Researcher: A loop proline sits amid the site on this target, an SGNH hydrolase-type esterase domain-containing protein from Microvirga. The binder is a nanobody, numbered sequentially rather than by an antibody scheme.

Target: MTSQPNPFAPHWLIRDIVIASHRAAVGPGGLLFVGDSLVEGFYWNRIGSRPVLNAGYSGIWTEALEPRVPLLLQSAEPSLAVLLVGTNDAKKDCTEGALIGVMRHFEAIVRHFEEAAVPLVVMTPPPIETGKRLTGFYAKDAMASLSRRMVQAAKERAVAIVDLQRAFADGSGAAKAGVTTDGIHLSAEAYRRLHDMLERTIAAVTARRGDDQPSAEH

Starting binder: QVQLVESGGGLVQAGGSLRLSCAASGFTSPPIRMNWFRRAPGKEREFVAAIYWRHGFIFYTDSVQGRFTISRDHAKNTVSLQMNSLRPEDTAVYYCAARVLRRGKLYDYWGQGTRVTVSA

A model of the two together, with the target as the first chain:
């Protein structure tokens, strides 16, 4: 890192240390969770029988995350990954036009998983809850548009989607009351719902539909 | 020279079933994944199902989840798509595809497609 200040850099260094320590306990073949504070706050250390290595970095955005992904994949050697990023790209000044660049970085991140042959589940950025302490730091419409762009991009790829907009938004597109603690970070109940959604999605992705037995169809 | 040949398409009534097969040959190493895509008349090609080679993990697009089943036969290098509870909107040309990583680059190989028509 050069001399440019980044207020998150000290925290990301601490996260690197913690992730390295947890990697030794998780071992290869587990689930790698990658993303921002919403990933960092996911507090389960397993989904079903599968251990979780949590590589969440509070404050991180798509461009900053992109170069970290190959290193995480090399270190963790996961069997499947779960990604949530983009929340910090949709800050209050984010316009629809800026999302083109954000999607370019997001697609580069997805390509890293493809190049490592690691199957991917993408969680879309969440809706923003009105009237809370951090509500005004985020652009609700840009967040929703980014989520739709991620869903659309997934239609061309073997990527599973956990759509937090659909799960947690009300009819206006804001997060339902009580989904967050501060306008963006999930409440304990919202995290329990997210865990249950992830458990179902991961079970569906990892279900063995087996190799076919020889049959007349050959 | 990788080749993918689809078979099993045809005409079927709504609610019926079909099984598509894809015979794969010419691979020197396993692909990252094998896929089914489809192209409906007047629409862009869309993802249907995939199976990752290493772990056997399976992905489906939402509209086919619970109705279609992808499977593989390692011994015969065949990937199949069992399509149940077919609907008229499933009418399309179905393509088998393979994604391969070689020397750090991703390559896609495609079959010629097999037509599926679902009548009301």
């Amino acid at each position: 890192m050069t001399s440019q200040p980044n207020p998150f850099a000290p925290h990301w260094l601490i996260r690197d240390i913690v992730i390295a320590s947890h990697r030794a306990a998780v071992g290869p073949g587990g689930l790698l969770f990658v993303g921002d504070s919403l990933v960092e706050g996911f507090y389960w250390n397993r989904i079903g029988s599968r251990p979780v290595l949590n590589a969440g970095y509070s404050g991180i955005w798509t461009e900053a995350l992109e170069p970290r992904v190959p290193l995480l994949l090399q270190s963790a050697e996961p069997s499947l990954a779960v990604l949530l990023v983009g929340t910090n790209d949709a800050k209050k000044d984010c316009t629809e036009g800026a999302l083109i660049g954000v999607m370019r970085h997001f697609e580069a991140i997805v390509r890293h998983f493809e190049e490592a042959a690691v199957p991917l589940v993408v969680m879309t950025p969440p809706p923003i809850e009105t009237g809370k302490r951090l509500t005004g730091f985020y652009a609700k419409d840009a967040m929703a548009s980014l989520s739709r762009r991620m869903v659309q991009a997934a239609k061309e790829r073997a990527v599973a989607i956990v759509d937090l907009q659909r799960a947690f938004a009300d009819g206006s597109g804001a997060a339902k009351a009580g989904v967050t603690t501060d306008g963006i970070h999930l409440s304990a109940e919202a995290y329990r719902r997210l865990h249950d959604m992830l458990e179902r999605t991961i079970a569906a992705v990892t279900a063995r539909r087996g190799d076919d037995q020889p049959s007349a169809e050959h | 020279q990788v080749q993918l040949v689809e078979s099993g398409g045809g005409l079927v009534q709504a609610g019926g079933s079909l099984r598509l097969s894809c015979a794969a040959s010419g691979f020197t190493s396993p692909p990252i994944r094998m896929n089914w895509f489809r192209r409906a008349p007047g629409k862009e090609r869309e993802f249907v199902a995939a199976i990752y080679w290493r772990h056997g993990f399976i992905f489906y697009t939402d509209s086919v989840q619970g109705r279609f089943t992808i499977s593989r036969d390692h011994a015969k290098n065949t990937v199949s798509l069992q399509m149940n509870s077919l609907r008229p909107e499933d009418t399309a040309v179905y393509y088998c595809a393979a994604r391969v990583l070689r020397r750090g680059k991703l390559y896609d190989y495609w079959g010629q497609g097999t037509r599926v028509t679902v009548s009301a």

Modeller: That proline is the target's Pro119, which faces the binder's CDR2 loop. Every structure and binding effect discussed here is computed, not measured.

Researcher: In CDR3, binder Arg99 forms a salt bridge with target Glu114 and lies near target Arg157. Should arginine 99 to lysine be avoided?

Modeller: No, it boosts predicted binding, and this design becomes the current lead. Lysine only grazes Glu114. Less repulsion from Arg157 might contribute, but the contacts leave the cause unsettled.

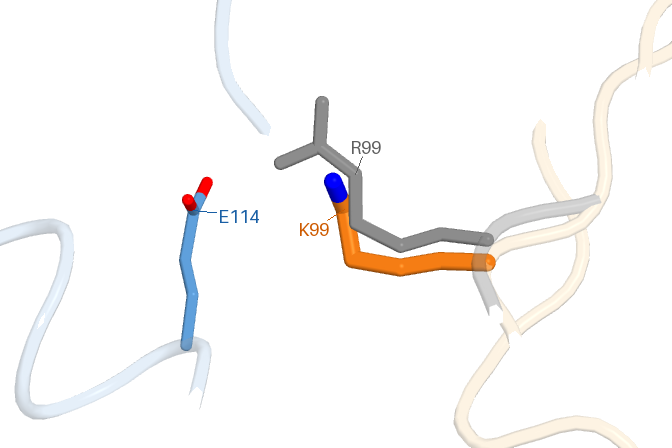
Arginine 99 to lysine beside target Glu114, with the old side chain gray, the new one orange and target residues blue. These views use one predicted model apiece and draw its polar contacts as dashes; some don't hold up in repeat predictions, and the text doesn't count them.

Researcher: CDR2's Phe59 rests on target Pro119, Leu120, Ala158, Val159, Ala160 and Val205. After phenylalanine 59 to methionine, does the binder attach better?

Modeller: No, it is predicted to attach less well. Methionine loses Pro119 and Leu120, and neighbouring contacts rearrange. A flexible chain probably covers this nonpolar patch less fully than a ring.

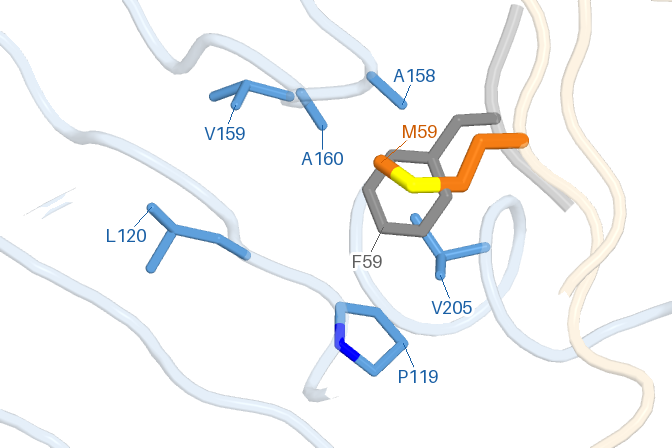
Phenylalanine 59 to methionine, with target Pro119, Leu120 and Val205.

Researcher: CDR2's Gly56 just brushes target Ala207. Does glycine 56 to asparagine make a worse binder than the current lead?

Modeller: Yes, far worse in the prediction, with no reliable bound arrangement. The loop may need glycine's small size or backbone freedom.

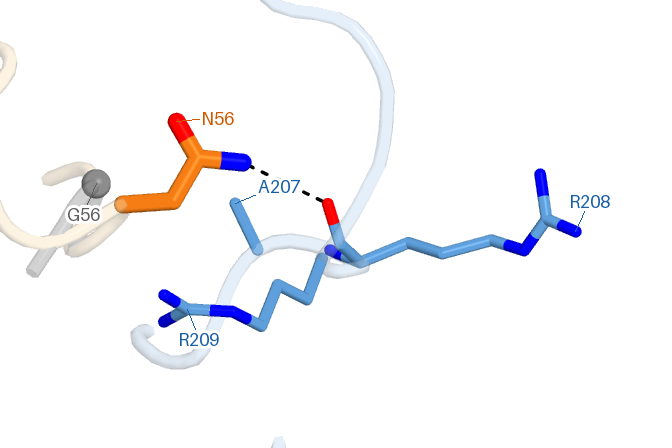
Glycine 56 to asparagine, with target Ala207, Arg208 and Arg209.

Researcher: Next door, binder Phe57 contacts target Ser79, Leu80, Pro119, Val205 and Thr206. Does phenylalanine 57 to isoleucine count as a gain?

Modeller: No, it loses much of its predicted binding. Isoleucine keeps only Pro119 and Val205, and the binder shifts, picking up contacts with target Ala117 and Glu156. These apparently cannot replace the ring's reach.

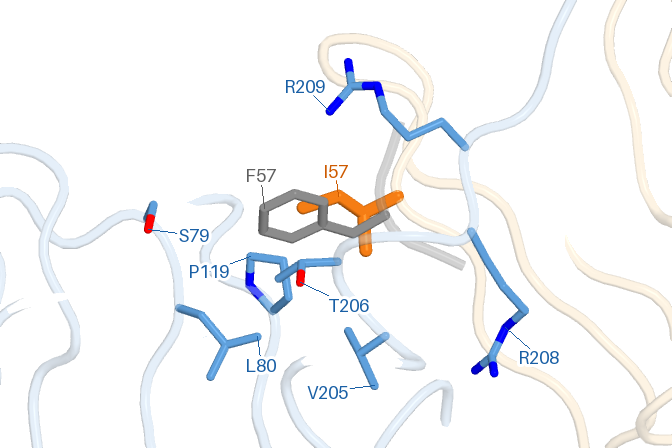
Phenylalanine 57 to isoleucine, with target Leu80, Pro119 and Val205.

Researcher: CDR2's Ile58 makes a backbone-to-backbone hydrogen bond with target Val205 and leans on target Arg209. Is isoleucine 58 to tryptophan predicted to give the better binder?

Modeller: No, it is predicted far worse, with no dependable placement. The bulky ring may prevent the backbones from pairing.

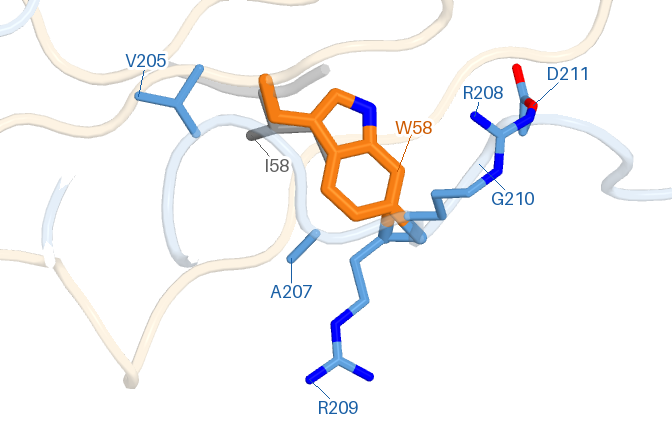
Isoleucine 58 to tryptophan, with target Val205 and Arg209.

Researcher: Binder Phe57 spans from target Leu80 to Val205. Where does phenylalanine 57 to methionine land relative to the current lead?

Modeller: Below it in predicted binding. Methionine holds target Ser79, Pro119 and Thr206 but loses Leu80 and Val205, while binder His55 gains a hydrogen bond to target Ala117's backbone. Methionine's length probably makes it a partial substitute for the ring.

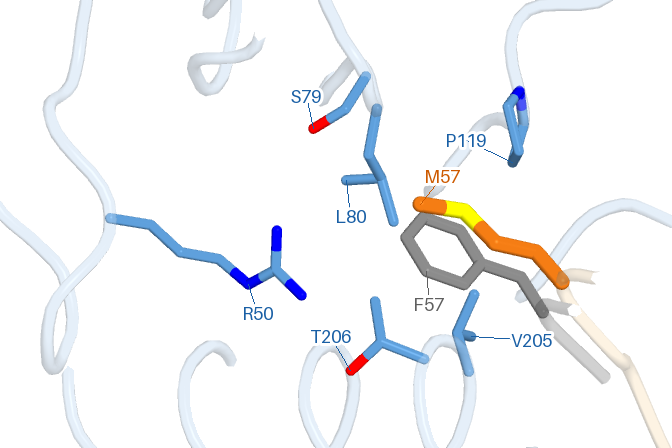
Phenylalanine 57 to methionine, with target Ser79, Pro119 and Thr206.

Researcher: Should phenylalanine 57 to leucine, replacing that same ring against target Pro119, be avoided?

Modeller: Yes, predicted binding drops sharply, and no convincing complex forms. Greasiness alone seems insufficient here; shape and reach appear to matter.

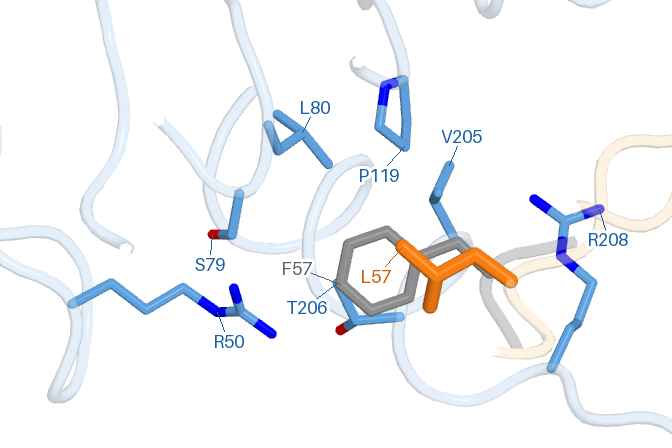
Phenylalanine 57 to leucine, with target Leu80, Pro119 and Val205.

Researcher: CDR2's Tyr52 also lies against target Pro119. Does the binder attach better after tyrosine 52 to isoleucine?

Modeller: No, it is expected to attach far less well, and its position is uncertain. Aromatic faces stack well on proline, which a branched chain probably cannot mimic.

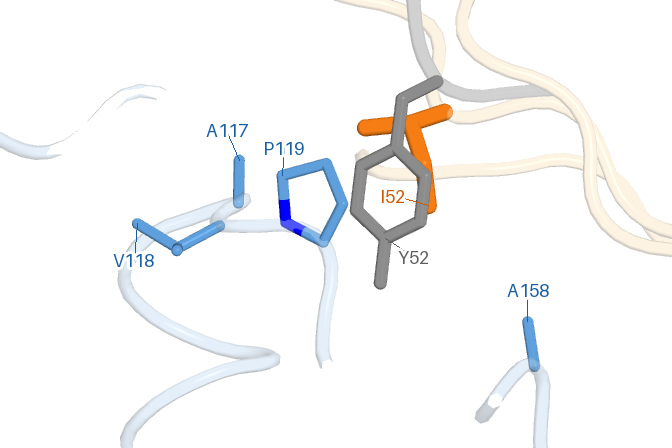
Tyrosine 52 to isoleucine, with target Ala117 and Pro119.

Researcher: Is the binder worse with tyrosine 52 to valine at that same proline contact?

Modeller: Yes, modelled binding is far worse, again without a trustworthy placement. That fits a need for the ring.

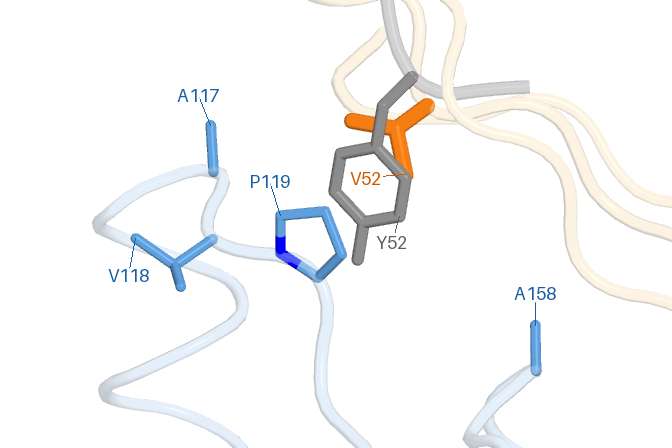
Tyrosine 52 to valine, with target Ala117 and Pro119.

Researcher: CDR3's Leu106 sits against target Glu114 and Glu115, on a helix. Is leucine 106 to histidine a gain-of-binding change?

Modeller: No, the predicted loss is large. Histidine touches Glu115 and hydrogen-bonds to its backbone, but leaves Glu114. The new bond may not repay the lost packing and the cost of burying a polar ring.

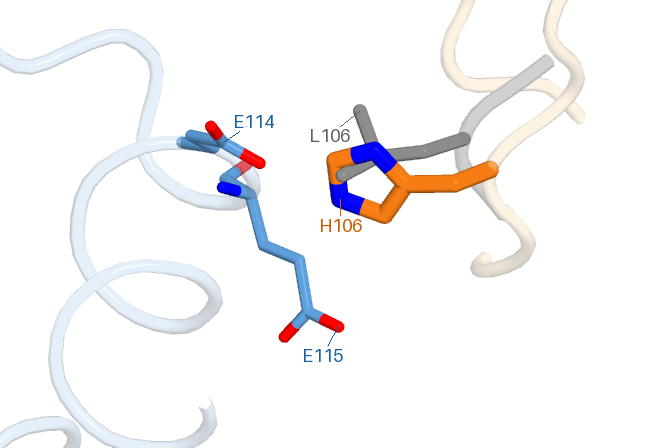
Leucine 106 to histidine, with target Glu114 and Glu115.

Researcher: CDR3's Leu101 hardly reaches target Glu115. Is the leucine 101 to histidine design predicted to be better?

Modeller: No, predicted far worse. Histidine finds no lasting contact, the binder moves, and its Arg33 leaves target Ala158. Losing leucine's faint contact does not explain so large an effect.

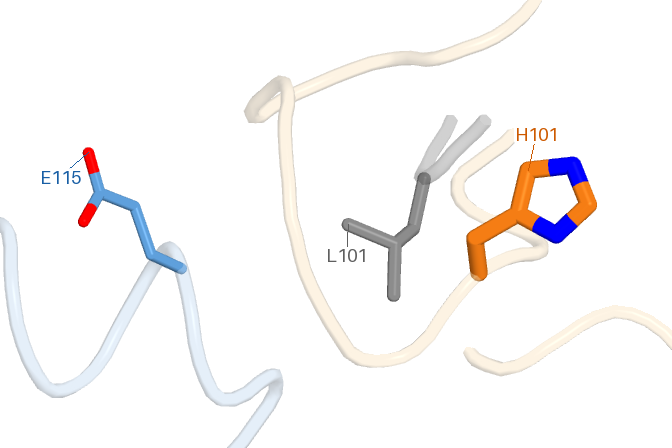
Leucine 101 to histidine, with target Glu115.

Researcher: From that same faint contact with target Glu115, where does leucine 101 to lysine land?

Modeller: Above the current lead in predicted binding, so it is kept alongside Lys99. The new lysine hydrogen-bonds to Glu115's backbone. Its long, positively charged side chain plausibly suits this acidic stretch.

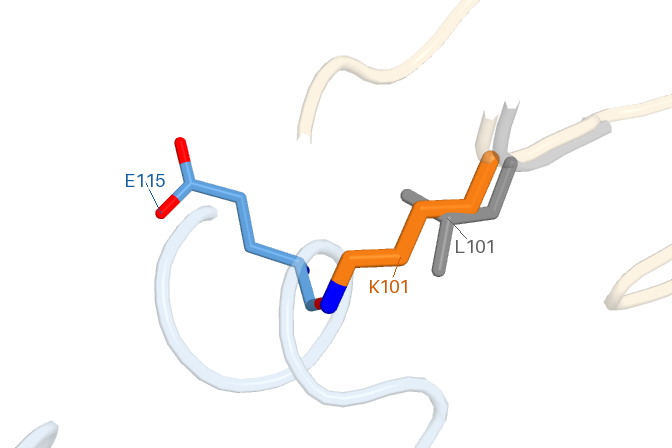
Leucine 101 to lysine, with target Glu115.

Researcher: Binder Lys99 still only skims target Glu114. With Lys101 in place, should lysine 99 to arginine be avoided?

Modeller: Yes, predicted binding drops. The salt bridge returns, this time without evident repulsion from target Arg157, so the contacts do not explain the preference for lysine.

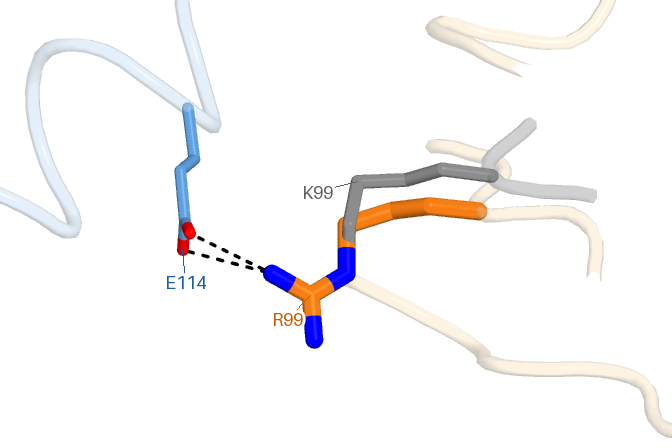
Lysine 99 to arginine, with target Glu114.

Researcher: Binder Phe59 now covers target Pro119, Leu120, Val159, Ala160 and Val205. Does phenylalanine 59 to methionine improve attachment in this background?

Modeller: No, computed attachment is weaker again. Methionine loses Ala160 and binder Phe57 loses target Leu80, although binder Lys99 gains a salt bridge with target Glu114. Both Met59 designs lose that Leu80 contact, suggesting Phe59 also supports the neighbouring ring.

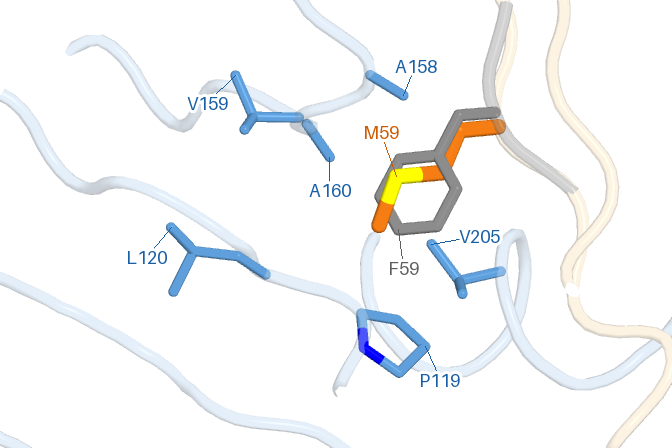
Phenylalanine 59 to methionine, with target Pro119, Ala160 and Val205.

Researcher: Binder Ile58 pairs its backbone with target Val205. Is the binder worse after isoleucine 58 to threonine?

Modeller: No, it is predicted to bind better and becomes the current lead. The backbone bond stays. Binder Glu44 no longer sits near the like-charged target Glu156, while binder Phe47 loses its backbone bond to target Lys155 and binder Phe59 leaves target Leu120. A compact, strand-friendly side chain may fit more easily, though these contacts give no clear cause.

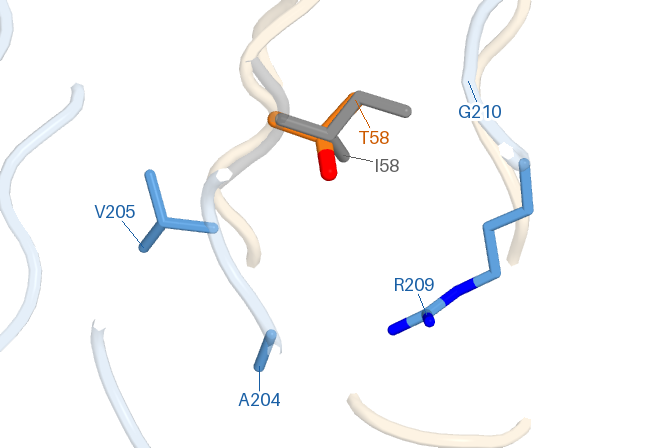
Isoleucine 58 to threonine, with target Val205, Arg209 and Gly210.

Researcher: CDR1's Asn35 lightly touches target Ala158. Should asparagine 35 to aspartate be considered a gain?

Modeller: No, the predicted effect is neutral, and asparagine stays. Aspartate makes no consistent target contact, so this position probably contributes little directly.

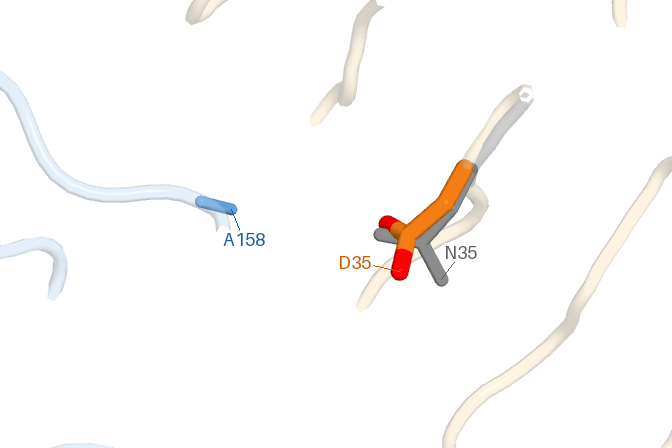
Asparagine 35 to aspartate, with target Ala158.

Researcher: CDR2's Ala50 also just reaches target Ala158. Is alanine 50 to tyrosine predicted to make the better binder?

Modeller: No, it is predicted far worse, with no credible bound position. There is probably too little room for a large ring.

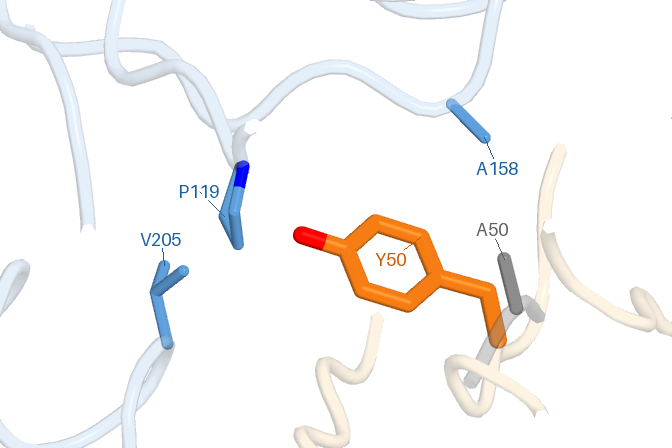
Alanine 50 to tyrosine, with target Pro119, Ala158 and Val205.

Researcher: Which design ranks highest overall?

Modeller: The one combining isoleucine 58 to threonine, arginine 99 to lysine and leucine 101 to lysine. It is predicted to bind far better than the start, with a confidently modelled interface.

Final binder: QVQLVESGGGLVQAGGSLRLSCAASGFTSPPIRMNWFRRAPGKEREFVAAIYWRHGFTFYTDSVQGRFTISRDHAKNTVSLQMNSLRPEDTAVYYCAAKVKRRGKLYDYWGQGTRVTVSA

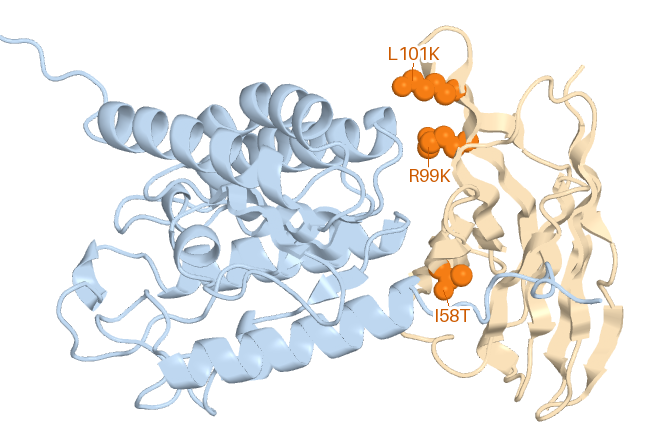
The final complex, with the target pale blue, the binder pale orange and side chains that differ from the start as orange spheres.

Researcher: What does this target want from a binder?

Modeller: The predictions favor aromatic rings at binder positions 52, 57 and 59, gathered around target Pro119 and spreading toward Leu80, Val159 and Val205. They favor compact threonine at binder position 58, whose backbone pairs with target Val205, and small residues at 50 and 56. Facing target Glu114 and Glu115, they prefer lysines at 99 and 101 and leucine at 106. Framework Arg19 and Arg72 form salt bridges with target Asp212 and Asp211, respectively, though no design tests their worth.

The predictions argue against swapping those rings for aliphatic chains, adding bulk at 50, 56 or 58, and placing histidine at 101 or 106. An extra salt bridge or hydrogen bond does not by itself ensure better predicted binding.